Side-chain swaps in a minibinder against a DUF5666 domain-containing protein

Target sequence: MGRWSAGVWLLVVLVGGQLIRTVPATAAAPATVFAEGTITSISPDALVVATSRGSTQVKLTPQTRVSRRIAATLDDIKAGDFIGASSRREADGSLTAVYVNIFPPSLRHQIPEGEFPWLGGNVMTNAVVAEYVTGISGRTLLVKFRDTTVRINVPPGAEITRYFATTRADLRVGRRVLALGTSGADGSLIARSIQIAPGR

Starting binder sequence: MRKRRIEIFEEMDFSFDEYFKGFDELLKEFEEKIKKNGDEDDKENFKFLKKFLKDVRNNEEVFFYFRPDLYEMMKYMEKILE

Predicted complex (target, then binder):
């Protein structure tokens, strides 16, 4: 059972009747680490992020992607958008969204489409907006995942956010971030991705 | 020094493996409680939850999007296990 792993194994190559071991070409990726907290200092190639456990150095590379989650409105939800909705299921079976996130198009095929029952009777729906009707009580979305169509009512009070790519210029002291990447030898986090949280 | 389980899930300066190992332990305890005291809807919902968490664990971009939901889910499970 535990004698093989998906990302690491040794290849044995015979040369002149001797065994030579090599590292597999599909070696497992380095372990992912993350840190969440407030930026306390910035330099051209690093942040210091204060967490509840102390400070973490977050190193930036040319490949580090920066994104921001911001408040959005009902009007920002368009036909063709890929969204994630957290809804309560009403007694009549209909869904009323508490929260809607408008995903960037690049995540269309990374986030699983579907309807996922949630503990406590809530529902998570990841789907494409096919149509909508706007009224004084908010929007009613007709969303599709695979061959299924579902109606979601989005009242004016629902929290709506969207996620968009930005630059490291948006990294500023005082902003809260979630950073994800790999561990450096010095205990730093070498960031693949940094998300700037919504302001408060 | 070992922290309370809920405090661990609030803090984000972990390795992914440490985070999800703690989650796996919590899920195992919660599954035991559902087996003993849960109805058929609880059991079915838990199966979907386990599948979803496996997908989140395998995709860090999905993790970013569902981090608040994971936190609320852990709080819910901790409260039920009390």
């Amino acid at each position: 059972m535990g004698r093989w792993s998906a990302g690491v194994w040794l290849l044995v190559v015979l040369v002149g009747g001797q065994l030579i071991r090599t590292v597999p070409a599909t070696a497992a990726a380095p372990a992912t680490v993350f840190a969440e907290g407030t930026i306390t200092s910035i330099s051209p190639d690093a942040l210091v992020v204060a967490t509840s456990r102390g400070s973490t150095q977050v190193k930036l590379t040319p490949q580090t992607r920066v994104s921001r989650r911001i408040a959005a409105t009902l009007d920002d939800i368009k036909a063709g958008d890929f969204i994630g909705a957290s809804s309560r299921r009403e007694a009549d079976g209909s869904l009323t969204a508490v929260y809607v996130n408008i995903f960037p198009p690049s995540l269309r095929h990374q986030i699983p489409e579907g309807e996922f029952p949630w503990l406590g009777g809530n529902v998570m729906t990841n789907a494409v907006v096919a149509e909508y009707v706007t009224g004084i009580s908010g929007r009613t979305l007709l969303v599709k995942f695979r061959d299924t169509t579902v109606r979601i009512n989005v009242p004016p009070g629902a929290e709506i956010t969207r996620y968009f790519a930005t630059t490291r210029a948006d990294l500023r002291v005082g902003r809260r971030v979630l950073a994800l990447g790999t561990s450096g030898a010095d205990g730093s986090l070498i960031a693949r991705s940094i998300q700037i949280a919504p302001g408060r | 020094m070992r922290k309370r389980r809920i405090e661990i899930f609030e803090e984000m300066d972990f390795s992914f493996d440490e985070y999800f190992k703690g989650f796996d332990e919590l899920l195992k305890e919660f599954e035991e409680k559902i087996k003993k005291n849960g109805d058929e809807d609880d059991k079915e919902n838990f199966k979907f939850l386990k599948k979803f968490l496996k997908d989140v664990r395998n995709n860090e971009e999905v993790f970013f999007y569902f981090r608040p939901d994971l936190y609320e889910m852990m709080k819910y499970m901790e409260k039920i296990l009390e």

All structures and effects on binding described here come from a prediction model and are plausible estimates, not measurements.

The first variant carries D69Q, at a site in binder helix 4 that rests against target M124. The swap is predicted to leave the stability of the complex about unchanged. Q69 meets target Y99 instead, apparently an even trade, and the starting binder remains the working design.

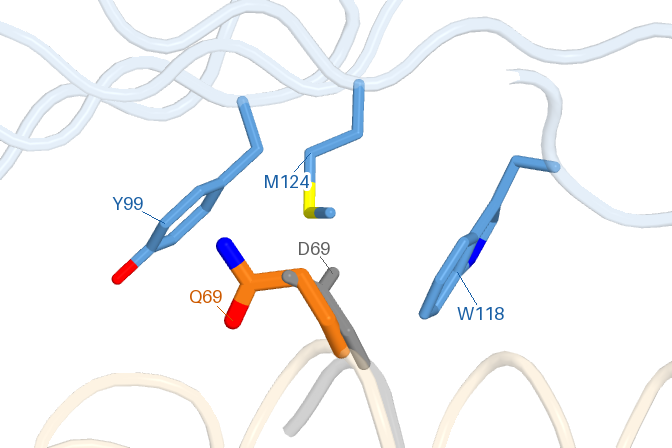
D69Q near target Y99, W118 and M124, with the old side chain gray, the new one orange and target residues blue. Only one of the repeated predictions is pictured each time, with dashes for its possible hydrogen bonds; the text goes by what most predictions agree on, which may be fewer bonds.

The next variant combines K3Q, F30I, F64R and D69N. Binder K3 has no steady partner, F30 in helix 2 touches target L119, F64 in helix 4 covers target L178, L180 and S193, and D69 meets target M124. Predicted stability hardly moves. The binder shifts, I30 and N69 lose contact, and R64 hydrogen-bonds to target Y163 and S193 while still touching L180. These bonds may offset the lost packing. The swaps are not kept.

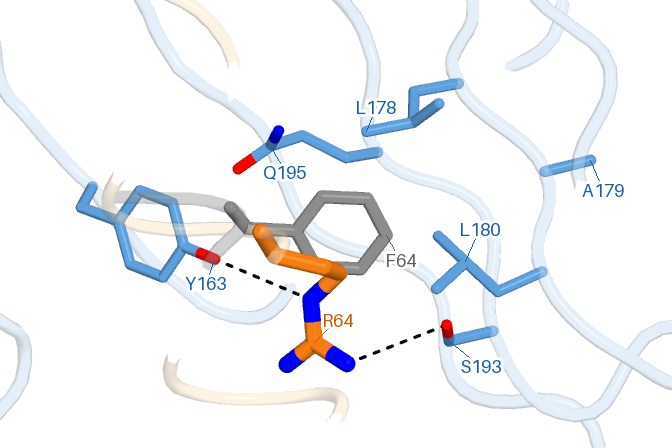
F64R among target Y163, L178, L180 and S193.

E60L replaces a helix 4 glutamate that lies against target L180 and forms a salt bridge with target R192. This swap alone is predicted to destabilize the complex severely, and the binder can no longer be placed reliably. Leucine cannot pair with arginine, so the missing salt bridge is the likely cause.

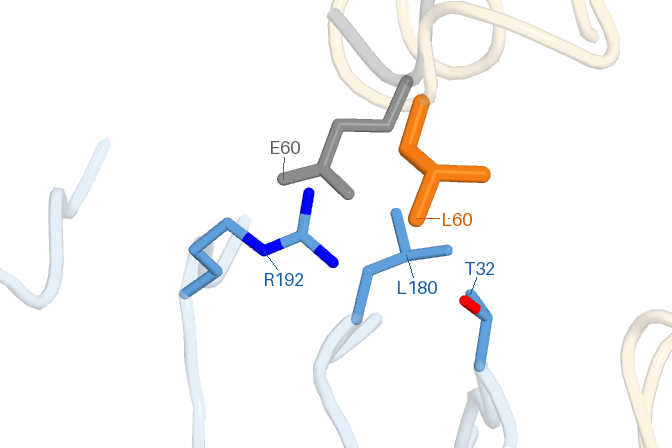
E60L beside target T32, L180 and R192.

M12F, F16N and F66Y come together. Binder loop residue M12 touches target F34 and E36. F16, in helix 2, contacts target T32, F34 and L180 and shares a backbone hydrogen bond with T32, while F66 in helix 4 meets target I111 and M124. The prediction is a less stable complex with an uncertain binding position. Added bulk or polarity at these largely nonpolar contacts could be responsible, but no swap is isolated.

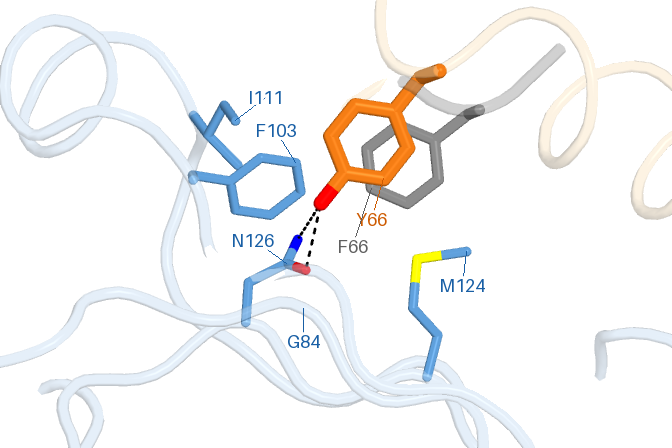
F66Y near target F103, I111, M124 and N126.

Another variant makes E11Q, F52L, Y65G and F66L. In the binder, loop residue E11 touches target S52 and pairs with R53, and F52 in helix 3 meets target W118. Y65 in helix 4 spans target F103, P104, L107, I111 and Y163, and F66 adjoins I111 and M124. Strong destabilization is predicted, with no dependable placement of the binder. Removing three aromatic rings probably strips away much packing, and glycine may also weaken the helix.

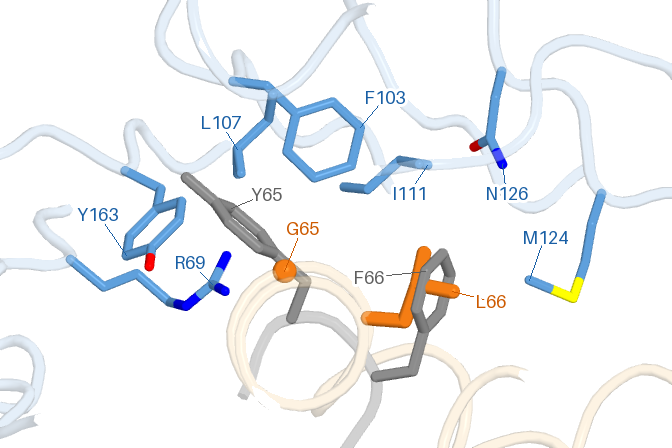
Y65G and F66L near target F103, L107, I111, M124 and Y163.

F14N changes a binder loop residue that touches target F34 and R53 and hydrogen-bonds to F34 through the backbone. It is predicted to stabilize the complex and enters the working design. N14 keeps the backbone bond and the F34 contact, while binder M12 moves from F34 toward target T51 and S52. A small polar side chain may let this loop settle more easily along the target strand.

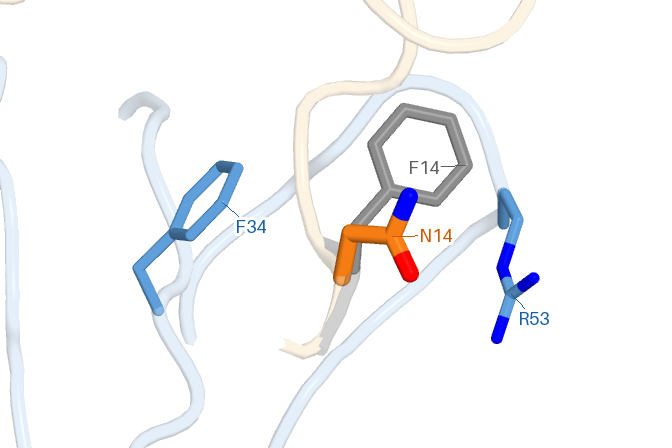
F14N beside target F34 and R53.

F16L, F63N and F64N alter three binder phenylalanines that all touch target L180. F16 also meets target T32 and F34, F63 in helix 4 meets F34 and L178, and F64 reaches L178 and S193 through Q195. The complex is predicted to be greatly destabilized, and its geometry is unresolved. Two short amides are probably poor cover for this hydrophobic strand surface, though F16L may contribute.

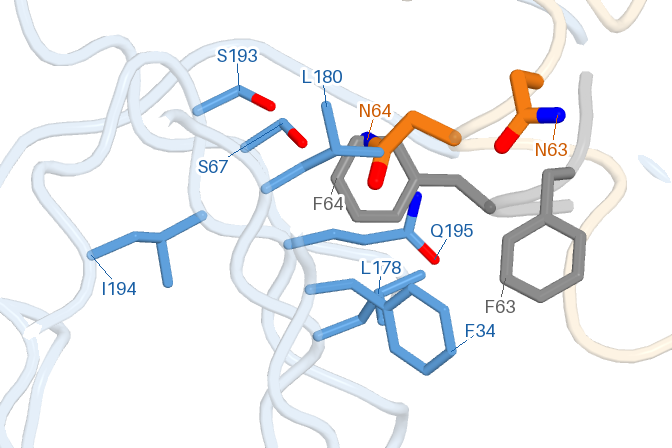
F63N and F64N facing target F34, L178, L180 and Q195.

The following variant carries F52H, E60Q, E61Q and V62T. Binder F52 contacts target P112, F116 and W118. In helix 4, E60 and E61 form salt bridges with target R192 and R65, respectively, and V62 touches target I111. Together the swaps are predicted to destabilize the complex. H52 retains only W118, Q60 hydrogen-bonds to R192, and Q61 and T62 turn to target Q110. Neutral hydrogen bonds may not repay the lost charge pairing and nonpolar contact.

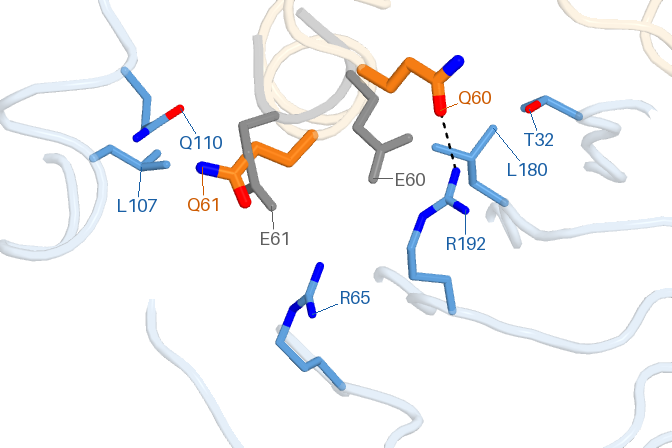
E60Q and E61Q near target R65, Q110 and R192, with the old binder superimposed on the new pose.

R67K modifies a helix 4 arginine that touches target F34 and L178 and forms a salt bridge with target E36. No appreciable change in stability is predicted. Lysine preserves these interactions, suggesting that either long, positive side chain serves. The working design keeps R67.

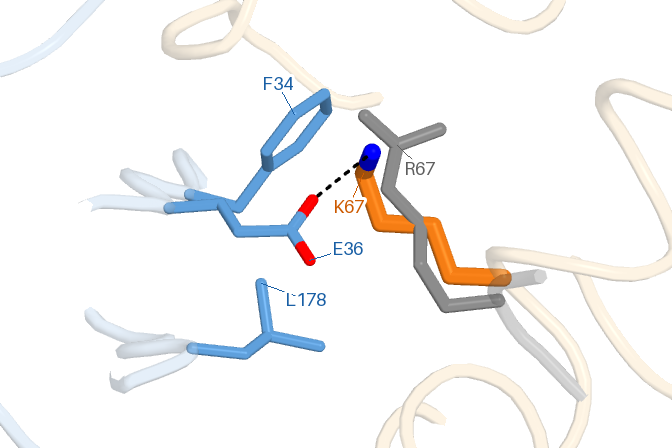
R67K with target F34, E36 and L178.

N45R, E61Q, F64W and E72Q are applied together. Binder N45 in helix 3 touches target P117, E61 pairs with target R65, F64 covers the patch around target L178 and L180, and E72 in helix 4 meets target L119. The variant is predicted to destabilize the complex markedly. R45 bonds to the backbone of target W118, Q61 exchanges R65 for Q110, W64 stays on the leucines, and Q72 only grazes L119. The lost salt bridge and the bulk of tryptophan are both plausible causes.

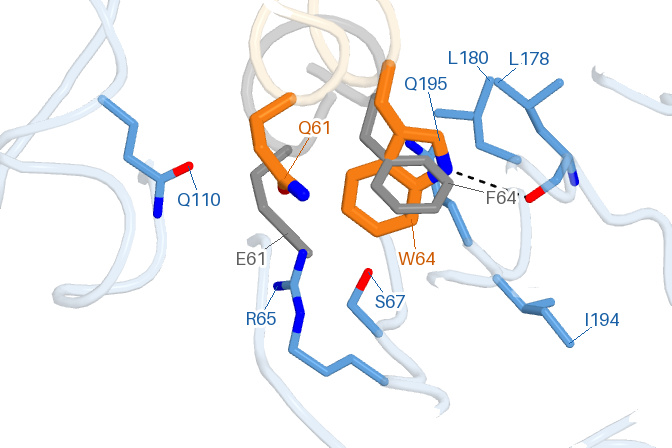
F64W and E61Q near target R65, Q110, L178 and L180.

M73E places an acid where a helix 4 methionine touches target W118. Predicted stability is essentially the same, and the swap is not retained. E73 keeps W118, reaches target L119 and hydrogen-bonds to its backbone, but binder M12 loses its backbone bond to target E36. The gains and losses may cancel.

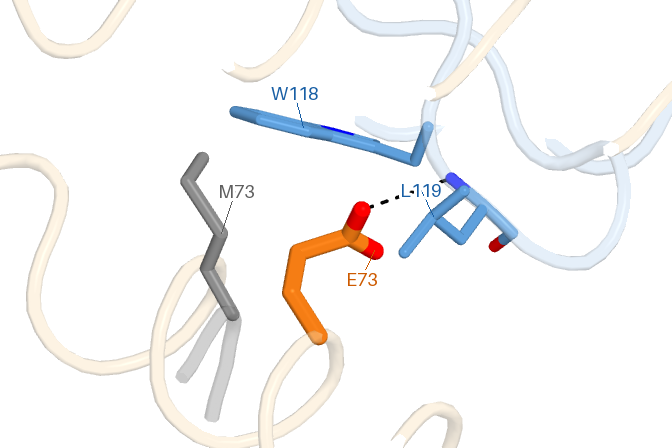
M73E beside target W118 and L119.

The next swaps are N45Q, F64L and Y65I. Binder N45 touches target P117, F64 lies over target L178, L180 and S193 through Q195, and Y65 meets target F103, P104, L107 and Y163. This combination is predicted to stabilize the complex and becomes the working design. Q45 bonds to the backbone of target W118. L64 and I65 keep much of the packing, and their backbones gain hydrogen bonds to target R69 and, for L64, Q195. Smaller hydrophobic side chains may let helix 4 sit closer, although the credit cannot be divided.

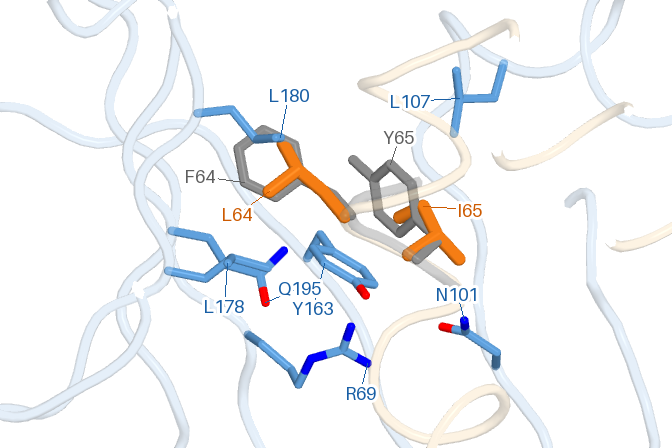
F64L and Y65I near target R69, L107, Y163, L178, L180 and Q195.

E10K, F16Y, F52W and F63E form another variant. Binder E10 in helix 1 has no consistent partner, F16 meets target T32, F34 and L180, F52 touches target W118, and F63 covers target F34, L178 and L180. Destabilization is predicted, along with a shift of the binder. K10 brushes target S52, and Y16 and W52 keep their partners, but E63 loses contact. A charge facing the hydrophobic patch is the most evident suspect.

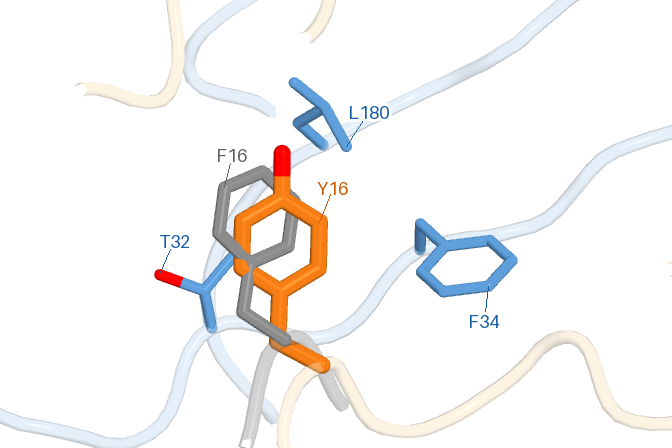
F16Y beside target T32, F34 and L180.

Y76E changes a helix 4 tyrosine lying against target L119 and G120. The swap is predicted to be roughly neutral for stability and is set aside. E76 still touches L119, so the ring appears dispensable here.

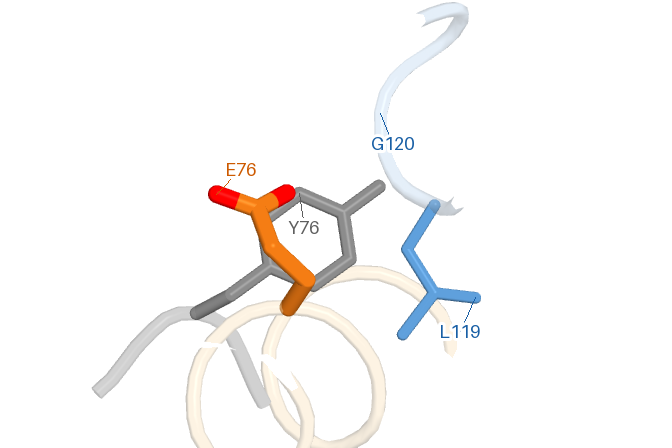
Y76E near target L119 and G120.

A further variant combines E11D, F63D, F66I and D69S. Binder E11 lightly touches target S52 and R53, F63 covers target F34, L178 and L180, F66 grazes target F103 and I111, and D69 meets target W118. A large destabilization is predicted, and no reliable arrangement emerges. F63 has the most nonpolar contact to lose, making aspartate there a likely, though unisolated, cause.

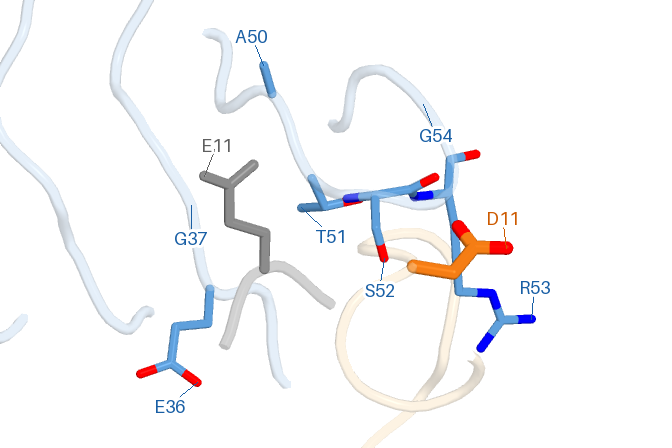
E11D near target T51, S52 and R53, with the variant superimposed on the earlier design's pose.

F16A, D41R, F48Y and M73N are made together. Binder F16 contacts target T32, F34 and L180. In helix 3, D41 has no steady partner and F48 meets target F116, P117 and W118, while M73 touches target W118 and L119. The set is predicted to stabilize the complex and is carried forward. A16 keeps the backbone bond to T32 and, with binder F20, now meets target W4. R41 skims target G121, Y48 retains F116 and P117, and N73 bonds to the L119 backbone. Binder M12 also gains a backbone bond to target A35. Alanine may make room for W4, but no swap is tested alone.

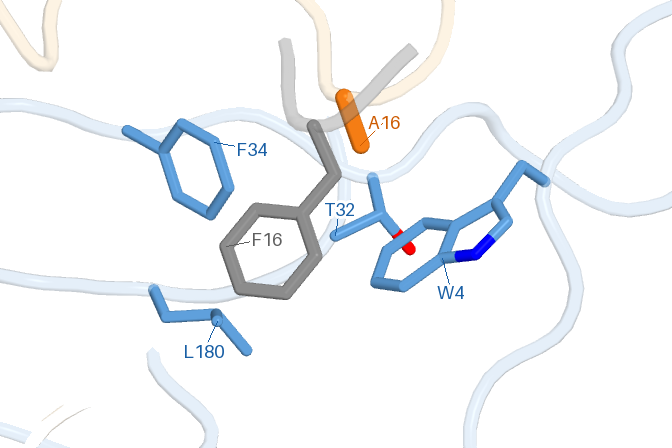
F16A with target W4, T32, F34 and L180.

This last working design is the best overall, predicted to form a far more stable complex than the start. It carries F14N, F16A, D41R, N45Q, F48Y, F64L, Y65I and M73N.

Final binder sequence: MRKRRIEIFEEMDNSADEYFKGFDELLKEFEEKIKKNGDERDKEQFKYLKKFLKDVRNNEEVFLIFRPDLYENMKYMEKILE

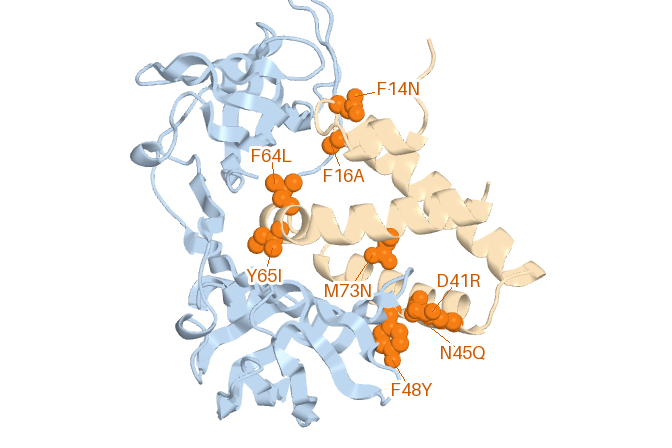
The final complex, with the target pale blue, the binder pale orange and side chains that differ from the start shown as orange spheres.

For this target, the predictions favor backbone pairing between binder residues 12 to 16 and the target strand from T32 to E36, with D13 engaging target T51 and R53. Asparagine is preferred over phenylalanine at binder position 14, and alanine fits at 16. In helix 4, the clearest preference is for E60 opposite target R192, supported by E61 opposite target R65 and a positive residue at 67 opposite target E36. The target surface formed by F34, L178, L180 and Y163 suits F63 and medium-sized hydrophobic residues at 64 and 65. Binder Y48, F52 and F66 cover the region from target I111 to M124, whereas positions 69, 73 and 76 accept polar side chains.

The predictions argue most directly against replacing E60 with leucine. On the weaker evidence of combined swaps, they also disfavor polar or acidic residues at 63, asparagine or tryptophan at 64, glycine at 65, neutralizing E61, and replacing F52 or F66.